Q: The target is an HTH asnC-type domain-containing protein from Pseudomonadota: MKLDPVQRTILNLLQKDSTLSTQVLSERVGMSATPCWRRVREMEEAGVIRGYVALVDRHKVGLGTCVWVRVKLKRHGADVLERFEREVKGCEQVVECYEVLGETDCLLKLYLPNLEALSVFMHDFLLKIPEIDVTHSAVALREIKNETALPL

The starting binder is this nanobody, numbered sequentially along its chain: QVQLVESGGGLVQAGGSLRLSCAASGFTISNSWSHWYRQAPGKEREWVAAISGSGSITHYADSVKGRFTISRDNAKNTVYLQMNSLKPEDTAVYYCNVVKKLSEFSYRQYWGQGTQVTVSS

Predicted starting complex, target first:
Amino acid sequence: MKLDPVQRTILNLLQKDSTLSTQVLSERVGMSATPCWRRVREMEEAGVIRGYVALVDRHKVGLGTCVWVRVKLKRHGADVLERFEREVKGCEQVVECYEVLGETDCLLKLYLPNLEALSVFMHDFLLKIPEIDVTHSAVALREIKNETALPL
Amino acid sequence: QVQLVESGGGLVQAGGSLRLSCAASGFTISNSWSHWYRQAPGKEREWVAAISGSGSITHYADSVKGRFTISRDNAKNTVYLQMNSLKPEDTAVYYCNVVKKLSEFSYRQYWGQGTQVTVSS
């Protein structure tokens, strides 16, 4: 879908505050409510707007430890990545997992209560996956930037 | 050259005993958690037992508690699995596993090639 300037403005507003009413949104983009509502619905139907979710403060819910784990896999067969994928998809503590280019095969992001929980996660789950060769964990010290809005 | 070599597998009658050994070469395992896993035909590899680096802490899967004993001899750089009261369902390839801590936040797994245990009825 090709975005026009009004649609870009709507997306930028909604990416910052999706609780804006159609009336408020229409006033800010300089159109009446009905055509503004139609533009939002068109973007929803096209999948440009994927959905609406609450953003949660991880520290206030006891998941203040953010960890990135780099994983190198043993390349012993055509299905090595498939088995790893299945295990990771079933694990709630893993909030992101990417197959990446370079020395590392996969990059995982975890949210955990503390470093003890990281040790438990490593020994009780991740390092029980036979296809894993090496892991390197990087614990986030300070969140400098973490924005959900895309630059439009 | 880093290597884990299992030995002691074989054919045994139900109710019998076997002792598996896992000898490490090319690295020292005395400070690492060591494990035994097994894999029956057509099944995924399952965890059987764990032992701490010092040998002071052991854990067992429910299916083997009271029948299997994991131990280690750090002077010989070797981990053992004593298997008593063997059942046909214990038939599997048994694998030795060592989780080596490379640094405070980095680990590597090592596995042996496996040793076959077959328990006949």

A: Every structure and every effect of a sequence change here is inferred from computation, not measured.

Q: The first trial makes S106->P and Y107->H in the binder's CDR3. Does the variant retain, exceed or fall short of the starting design's predicted binding?

A: It falls far short, so the start remains the reference, the best design so far. There, S106 hydrogen-bonds to target H136, while Y107 lies against target M122, H123 and L127 and pairs its backbone with target T135. The variant cannot be placed reliably. Proline may distort the paired backbone and histidine may cover less surface, but their effects cannot be separated.

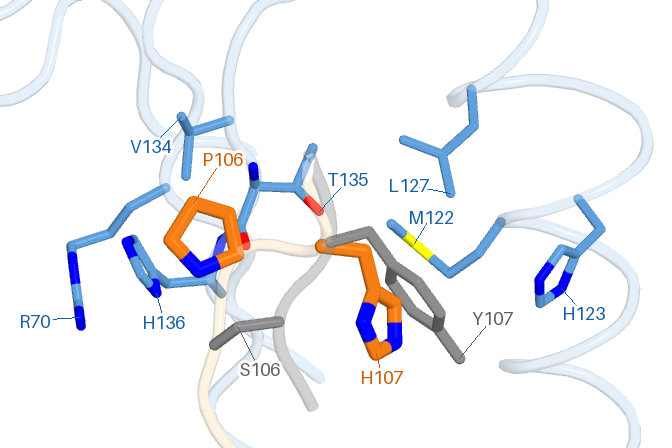
Y107->H and S106->P are laid onto the earlier pose near target M122, H123, L127 and H136, with old side chains gray, new ones orange and target residues blue. Each close-up shows one of several predicted models, with close polar atoms joined by dashes; the discussion ignores those that don't recur across predictions.

Q: Evaluate R108->K in CDR3: better binder, worse binder or equivalent?

A: A better binder in the prediction, and it becomes the reference. Both arginine and lysine form a salt bridge with target D133 and rest against target V134. A positive charge suits that acidic neighbour, but these contacts do not explain the preference for lysine.

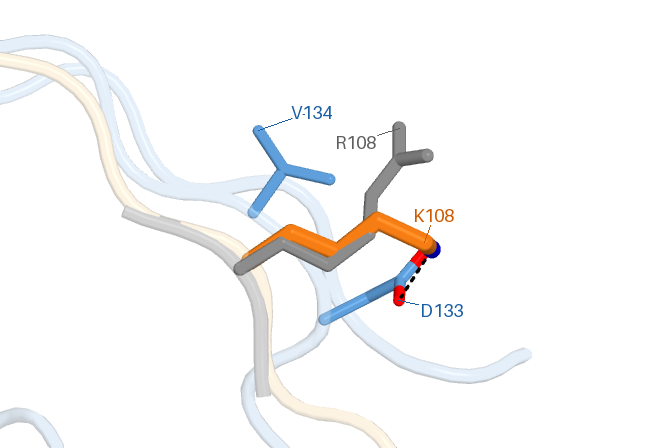
R108->K is shown beside target D133 and V134.

Q: Which direction does binding move with I29->F in CDR1 and Q109->K in CDR3?

A: Predicted binding moves upward, and both substitutions join the reference. Neither residue at 29 touches the target steadily. Like the glutamine, K109 hydrogen-bonds to the backbone of target L127, I129 and I132, leans on L127 and pairs its backbone with D133. It adds packing against I132, while binder R45 and W111 gain contact with target H76. Lysine's charged tip may suit those backbone carbonyls, though neither substitution is tested alone.

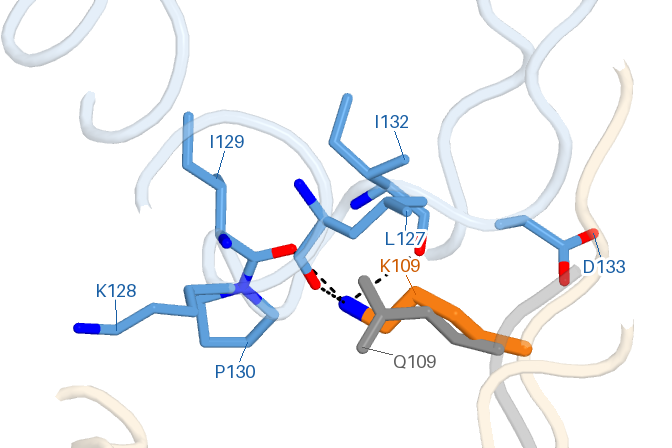
Q109->K is shown among target L127, I129, I132 and D133.

Q: Suppose K100->L and E104->P were present in CDR3. Would the nanobody become a poorer binder?

A: No, it is predicted to be about as good as before, and the reference stays. Neither position has a lasting target contact before or after, which may be why losing both charges matters little.

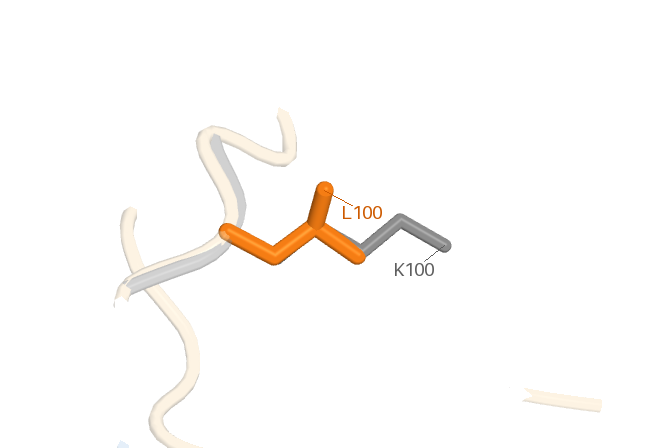
K100->L is shown with no target residue close enough to draw.

Q: With S106->N and Y107->W, does the variant retain, exceed or fall short of the reference's binding?

A: It is predicted to fall far short. N106 still touches target H136, but its hydrogen bond goes to the backbone of target S137. W107 covers the same residues as tyrosine, without the hydrogen bond to target H123 that Y107 makes in this reference. Binder F105 also loses its packing against target S137 and V139, suggesting that the larger pair disturbs the neighbouring fit.

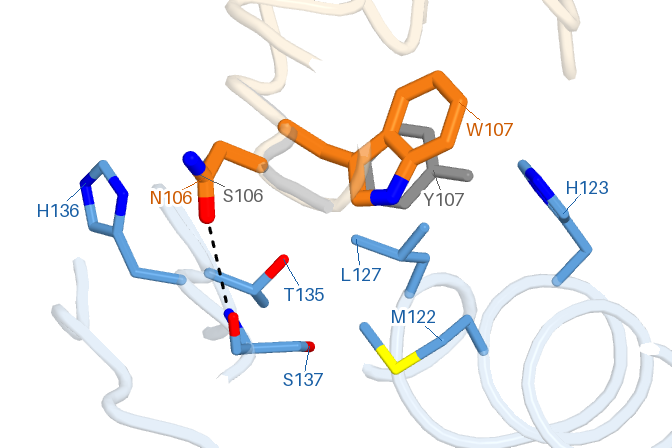
Y107->W and S106->N are shown with target M122, H123, L127, H136 and S137.

Q: Evaluate Y107->L alone: better, worse or equivalent?

A: A worse binder, as modelled. Leucine keeps the backbone bond to target T135 but gives up tyrosine's packing against target M122, H123 and L127 and its hydrogen bond to H123. A new bond from binder Y37 to the backbone of target L127 does not make up for this. Leucine is hydrophobic, but probably too short to reach that helical surface.

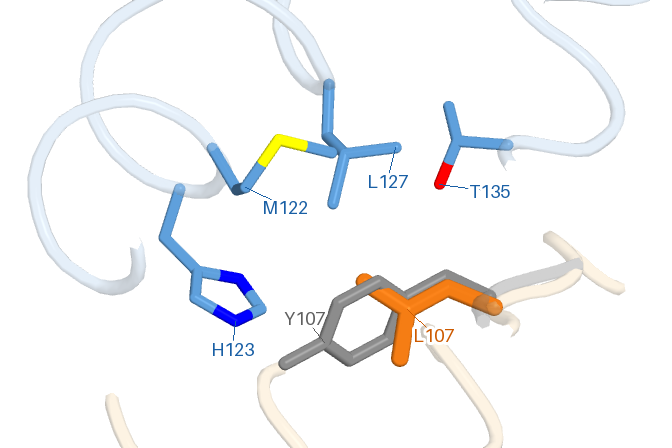
Y107->L is shown near target M122, H123, L127 and T135.

Q: Which way does binding move with S106->N and Y107->K?

A: Sharply downward, by prediction. The reference's serine bonds to target H136 and its tyrosine spans target M122, H123 and L127, whereas the variant has no dependable pose from which to read contacts. A flexible, charged lysine plausibly replaces a flat ring poorly, though asparagine may contribute too.

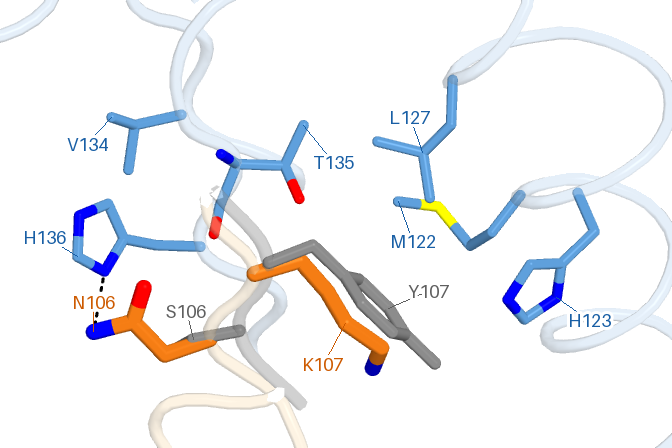
Y107->K and S106->N are shown with target M122, H123, L127 and H136.

Q: Suppose S106->G and Y107->D were present. Would this be a poorer binder?

A: Yes, a poorer one is expected. Glycine has no hydroxyl to offer target H136 and only grazes it and T135. D107 keeps the backbone bond to target T135 and contact with L127, but loses M122 and H123. The backbone pairing seems insufficient without the side chains around it.

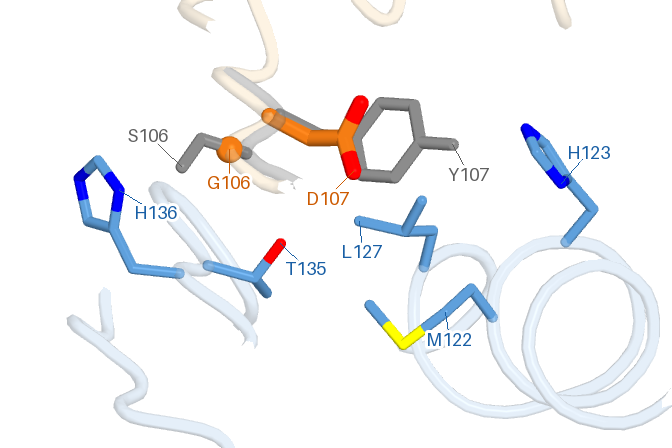
Y107->D and S106->G are shown beside target M122, H123, L127, T135 and H136.

Q: Does a variant with F105->Y and S106->E in CDR3 retain, exceed or fall short of the reference's binding?

A: Its computed binding falls short. Y105 preserves phenylalanine's backbone bond to target S137 and its packing against S137 and V139, but no longer meets target L118. E106 loses serine's hydrogen bond and only brushes target V134, T135 and H136. Added polarity near a leucine, the missing bond or both could be responsible.

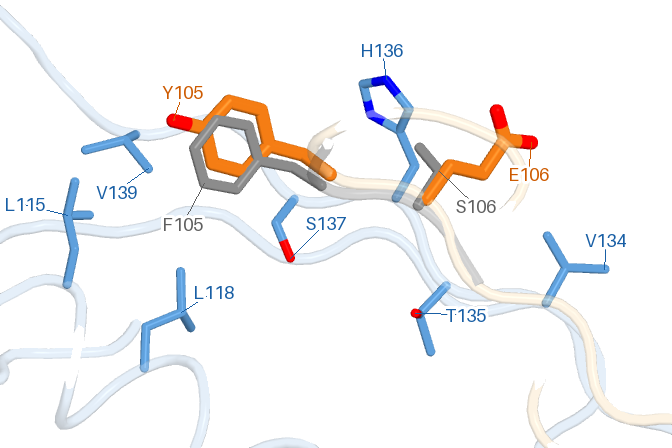
F105->Y and S106->E are shown with target L118, H136, S137 and V139.

Q: Evaluate L102->F with Y107->W, both in CDR3: better, worse or equivalent?

A: A far worse binder in the prediction. F102 reaches target V134 and H136, where leucine has no stable contact. W107 again keeps tyrosine's packing partners but lacks its hydrogen bond to target H123, and binder K109 stops packing against target L127. Both tryptophan variants fare badly, hinting that the ring is too bulky, although each carries a second substitution.

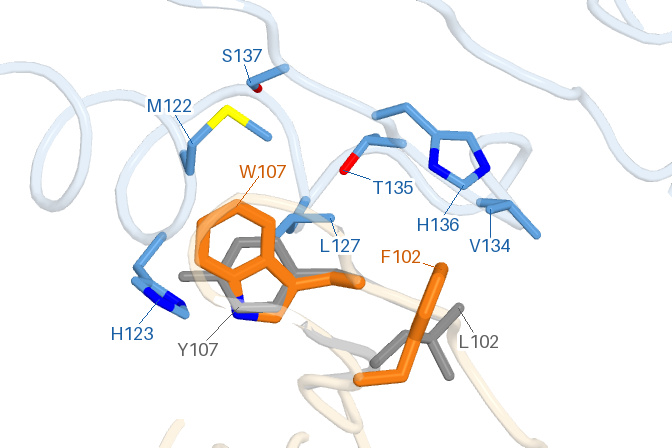
Y107->W and L102->F are shown near target M122, H123, L127, V134 and H136.

Q: Which direction does binding take with W33->N in CDR1 and K109->A?

A: Predicted binding drops steeply. In the reference, W33 rests on target H123 and K109 bonds to the backbone of target L127, I129 and I132. The variant yields no trustworthy arrangement. Alanine's side chain cannot make those bonds and asparagine lacks tryptophan's broad face, so either loss could matter.

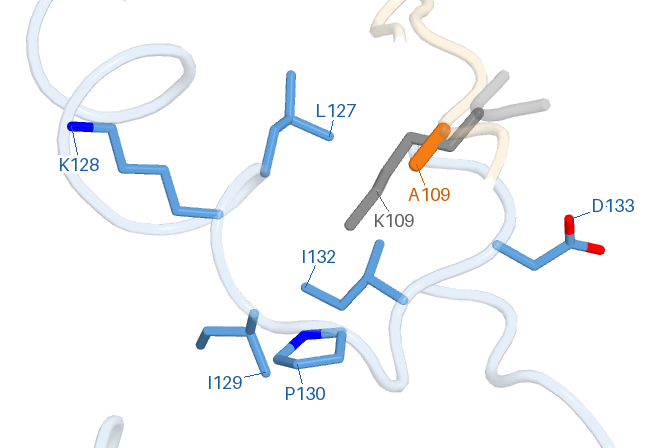
K109->A is shown among target L127, I129, I132 and D133.

Q: Suppose K108->R and K109->N were present. Would binding be poorer?

A: Yes, it is predicted to be much poorer. The reference's lysines supply the salt bridge to target D133 and the bonds to the target backbone around I129; the variant's placement is too uncertain to say what survives. Arginine at 108 makes that bridge in the starting design, so suspicion leans toward asparagine's shorter reach, but this trial does not isolate it.

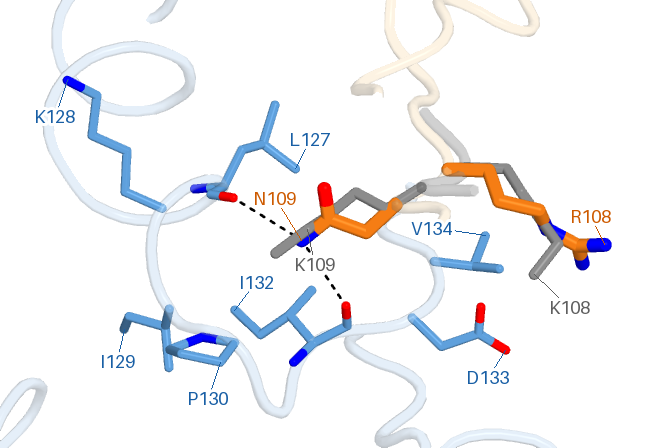
K109->N and K108->R are shown with target L127, I129, I132, D133 and V134.

Q: Does K109->W alone retain, exceed or fall short of the reference's binding?

A: It falls far short, as modelled. Tryptophan presses against target L126, L127, I132, D133 and T135 and keeps the bonds to I129 and D133, but loses lysine's bonds to the L127 and I132 backbone. Binder R45 also loses its contacts with target H76 and its backbone bond to R83, and sits near the like charge of target K74. Wider packing apparently cannot replace a slim hydrogen-bond donor here.

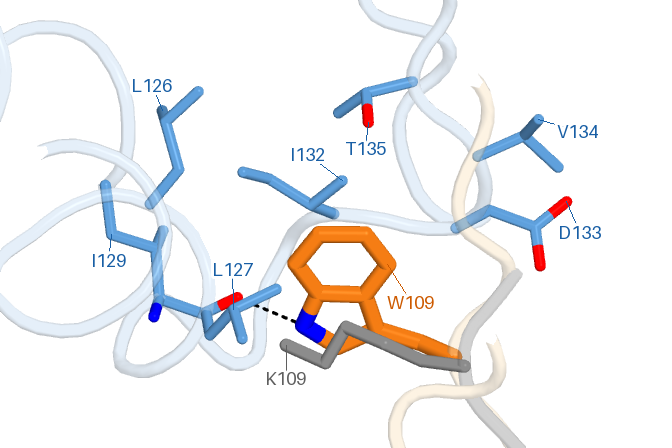
K109->W is shown beside target L126, L127, I129, I132, D133 and T135.

Q: Evaluate Y107->R: better binder, worse binder or equivalent?

A: A worse binder is predicted. Arginine holds on to target L127 and the backbone bond with T135, but loses tyrosine's contacts with M122 and H123. Binder K109 also ceases to pack against target L127. Length alone does not seem to reproduce the ring's fit.

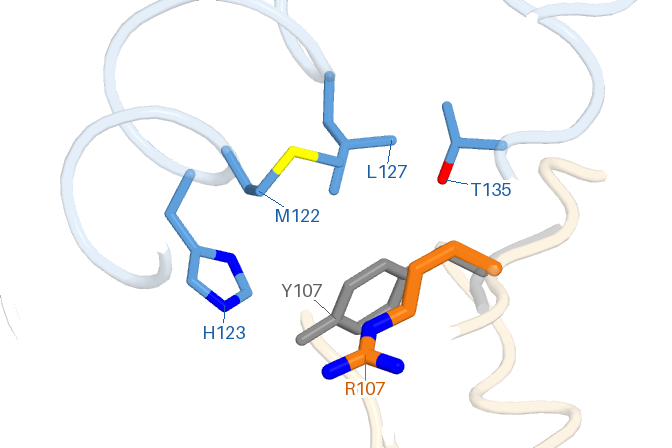
Y107->R is shown near target M122, H123, L127 and T135.

Q: Which way does binding move with V99->Y in CDR3?

A: Far downward, in the prediction. Valine sits against target L127, which binder Y107 and K109 also touch. With tyrosine, no convincing bound pose emerges. A likely reason is that this crowded spot has no room for a large ring.

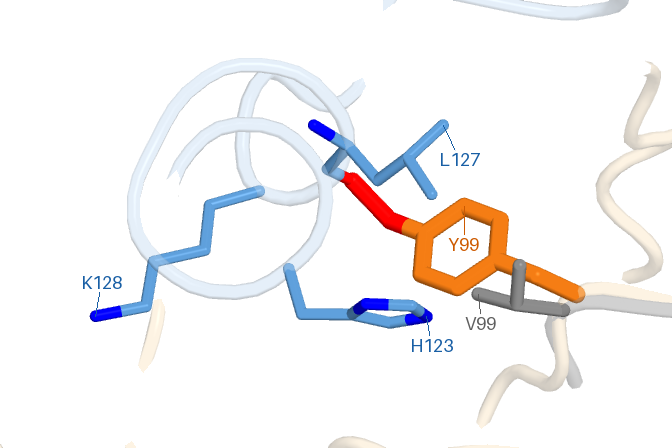
V99->Y is shown with target H123, L127 and K128.

Q: Suppose S34->T in CDR1 and K100->L in CDR3 were present. Would the nanobody become a poorer binder?

A: No, a better one by prediction, and both enter the reference. Neither position steadily contacts the target before or after, and binder K109 even loses its bond to the backbone of target I132, so contacts do not explain the gain. K100->L changes little when paired with E104->P, but that does not establish S34->T as the cause.

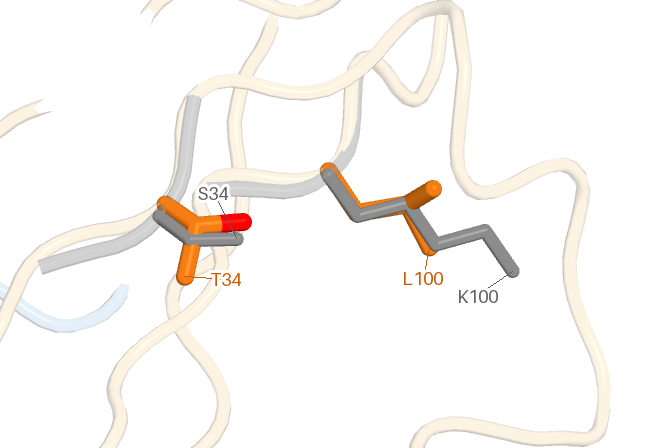
S34->T and K100->L are shown with no target residue near enough to draw.

Q: With W33->Y and S106->L, does the variant retain, exceed or fall short of this reference's binding?

A: It is expected to fall short. Y33 lies against target H123 as tryptophan does. L106 still touches target H136 but cannot make serine's hydrogen bond. That loss fits the other substitutions at 106, although the smaller ring at 33 may also cost something.

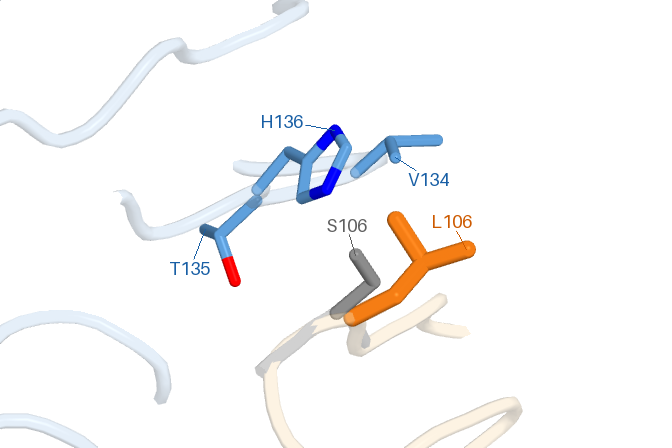
S106->L is shown beside target V134, T135 and H136.

Q: Evaluate Y107->L with K108->V: better, worse or equivalent?

A: A far worse binder, as computed. The reference's Y107 covers target M122, H123 and L127, and K108 pairs with target D133; the variant has no reliable placement. Leucine alone is already unfavourable in an earlier reference, and valine cannot form the salt bridge, so the two losses probably compound.

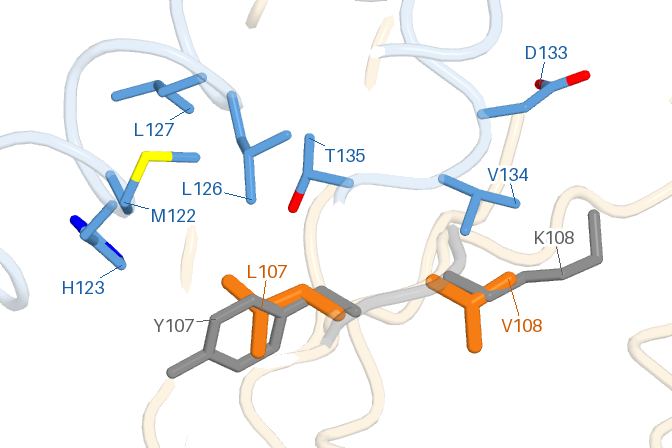
Y107->L and K108->V are shown with target M122, H123, L127, D133 and V134.

Q: Which design is best overall?

A: The one carrying I29->F, S34->T, K100->L, R108->K and Q109->K. It is predicted to bind far better than the start, with a confidently modelled interface.

Its sequence is: QVQLVESGGGLVQAGGSLRLSCAASGFTFSNSWTHWYRQAPGKEREWVAAISGSGSITHYADSVKGRFTISRDNAKNTVYLQMNSLKPEDTAVYYCNVVLKLSEFSYKKYWGQGTQVTVSS

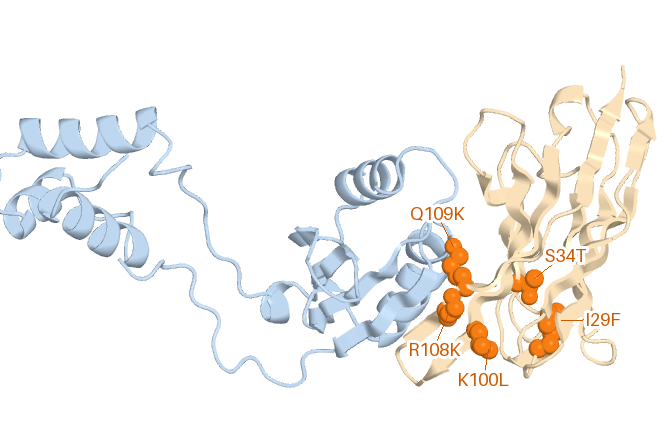
The whole final complex is shown with the target pale blue, the binder pale orange and the side chains that differ from the start as orange spheres.

Q: What does this target want from a binder?

A: The predictions favor a CDR3 that runs along the target's strand, with binder 105, 107 and 109 pairing their backbones with target S137, T135 and D133. Along it, they favor phenylalanine at 105 against target L118 and V139, a small hydrogen-bonding serine at 106 beside target H136, and tyrosine at 107 across target M122, H123 and L127. The evidence for 105 and 106 comes only from paired substitutions. Lysine is preferred at 108, facing target D133, and suits 109, reaching the backbone of target L127 and I129.

Around this core, binder V99 fits compactly against target L127 and binder W33 against target H123. In the framework, Y37, R45, W47 and W111 cover target K128 and P130, and E44 forms salt bridges with target R83 and R86, though none of these framework positions is varied.

The predictions disfavor bulky rings at binder 99 or 109 and every tested replacement of Y107, as well as variants that shorten 109, remove the charge at 108 or give up serine at 106.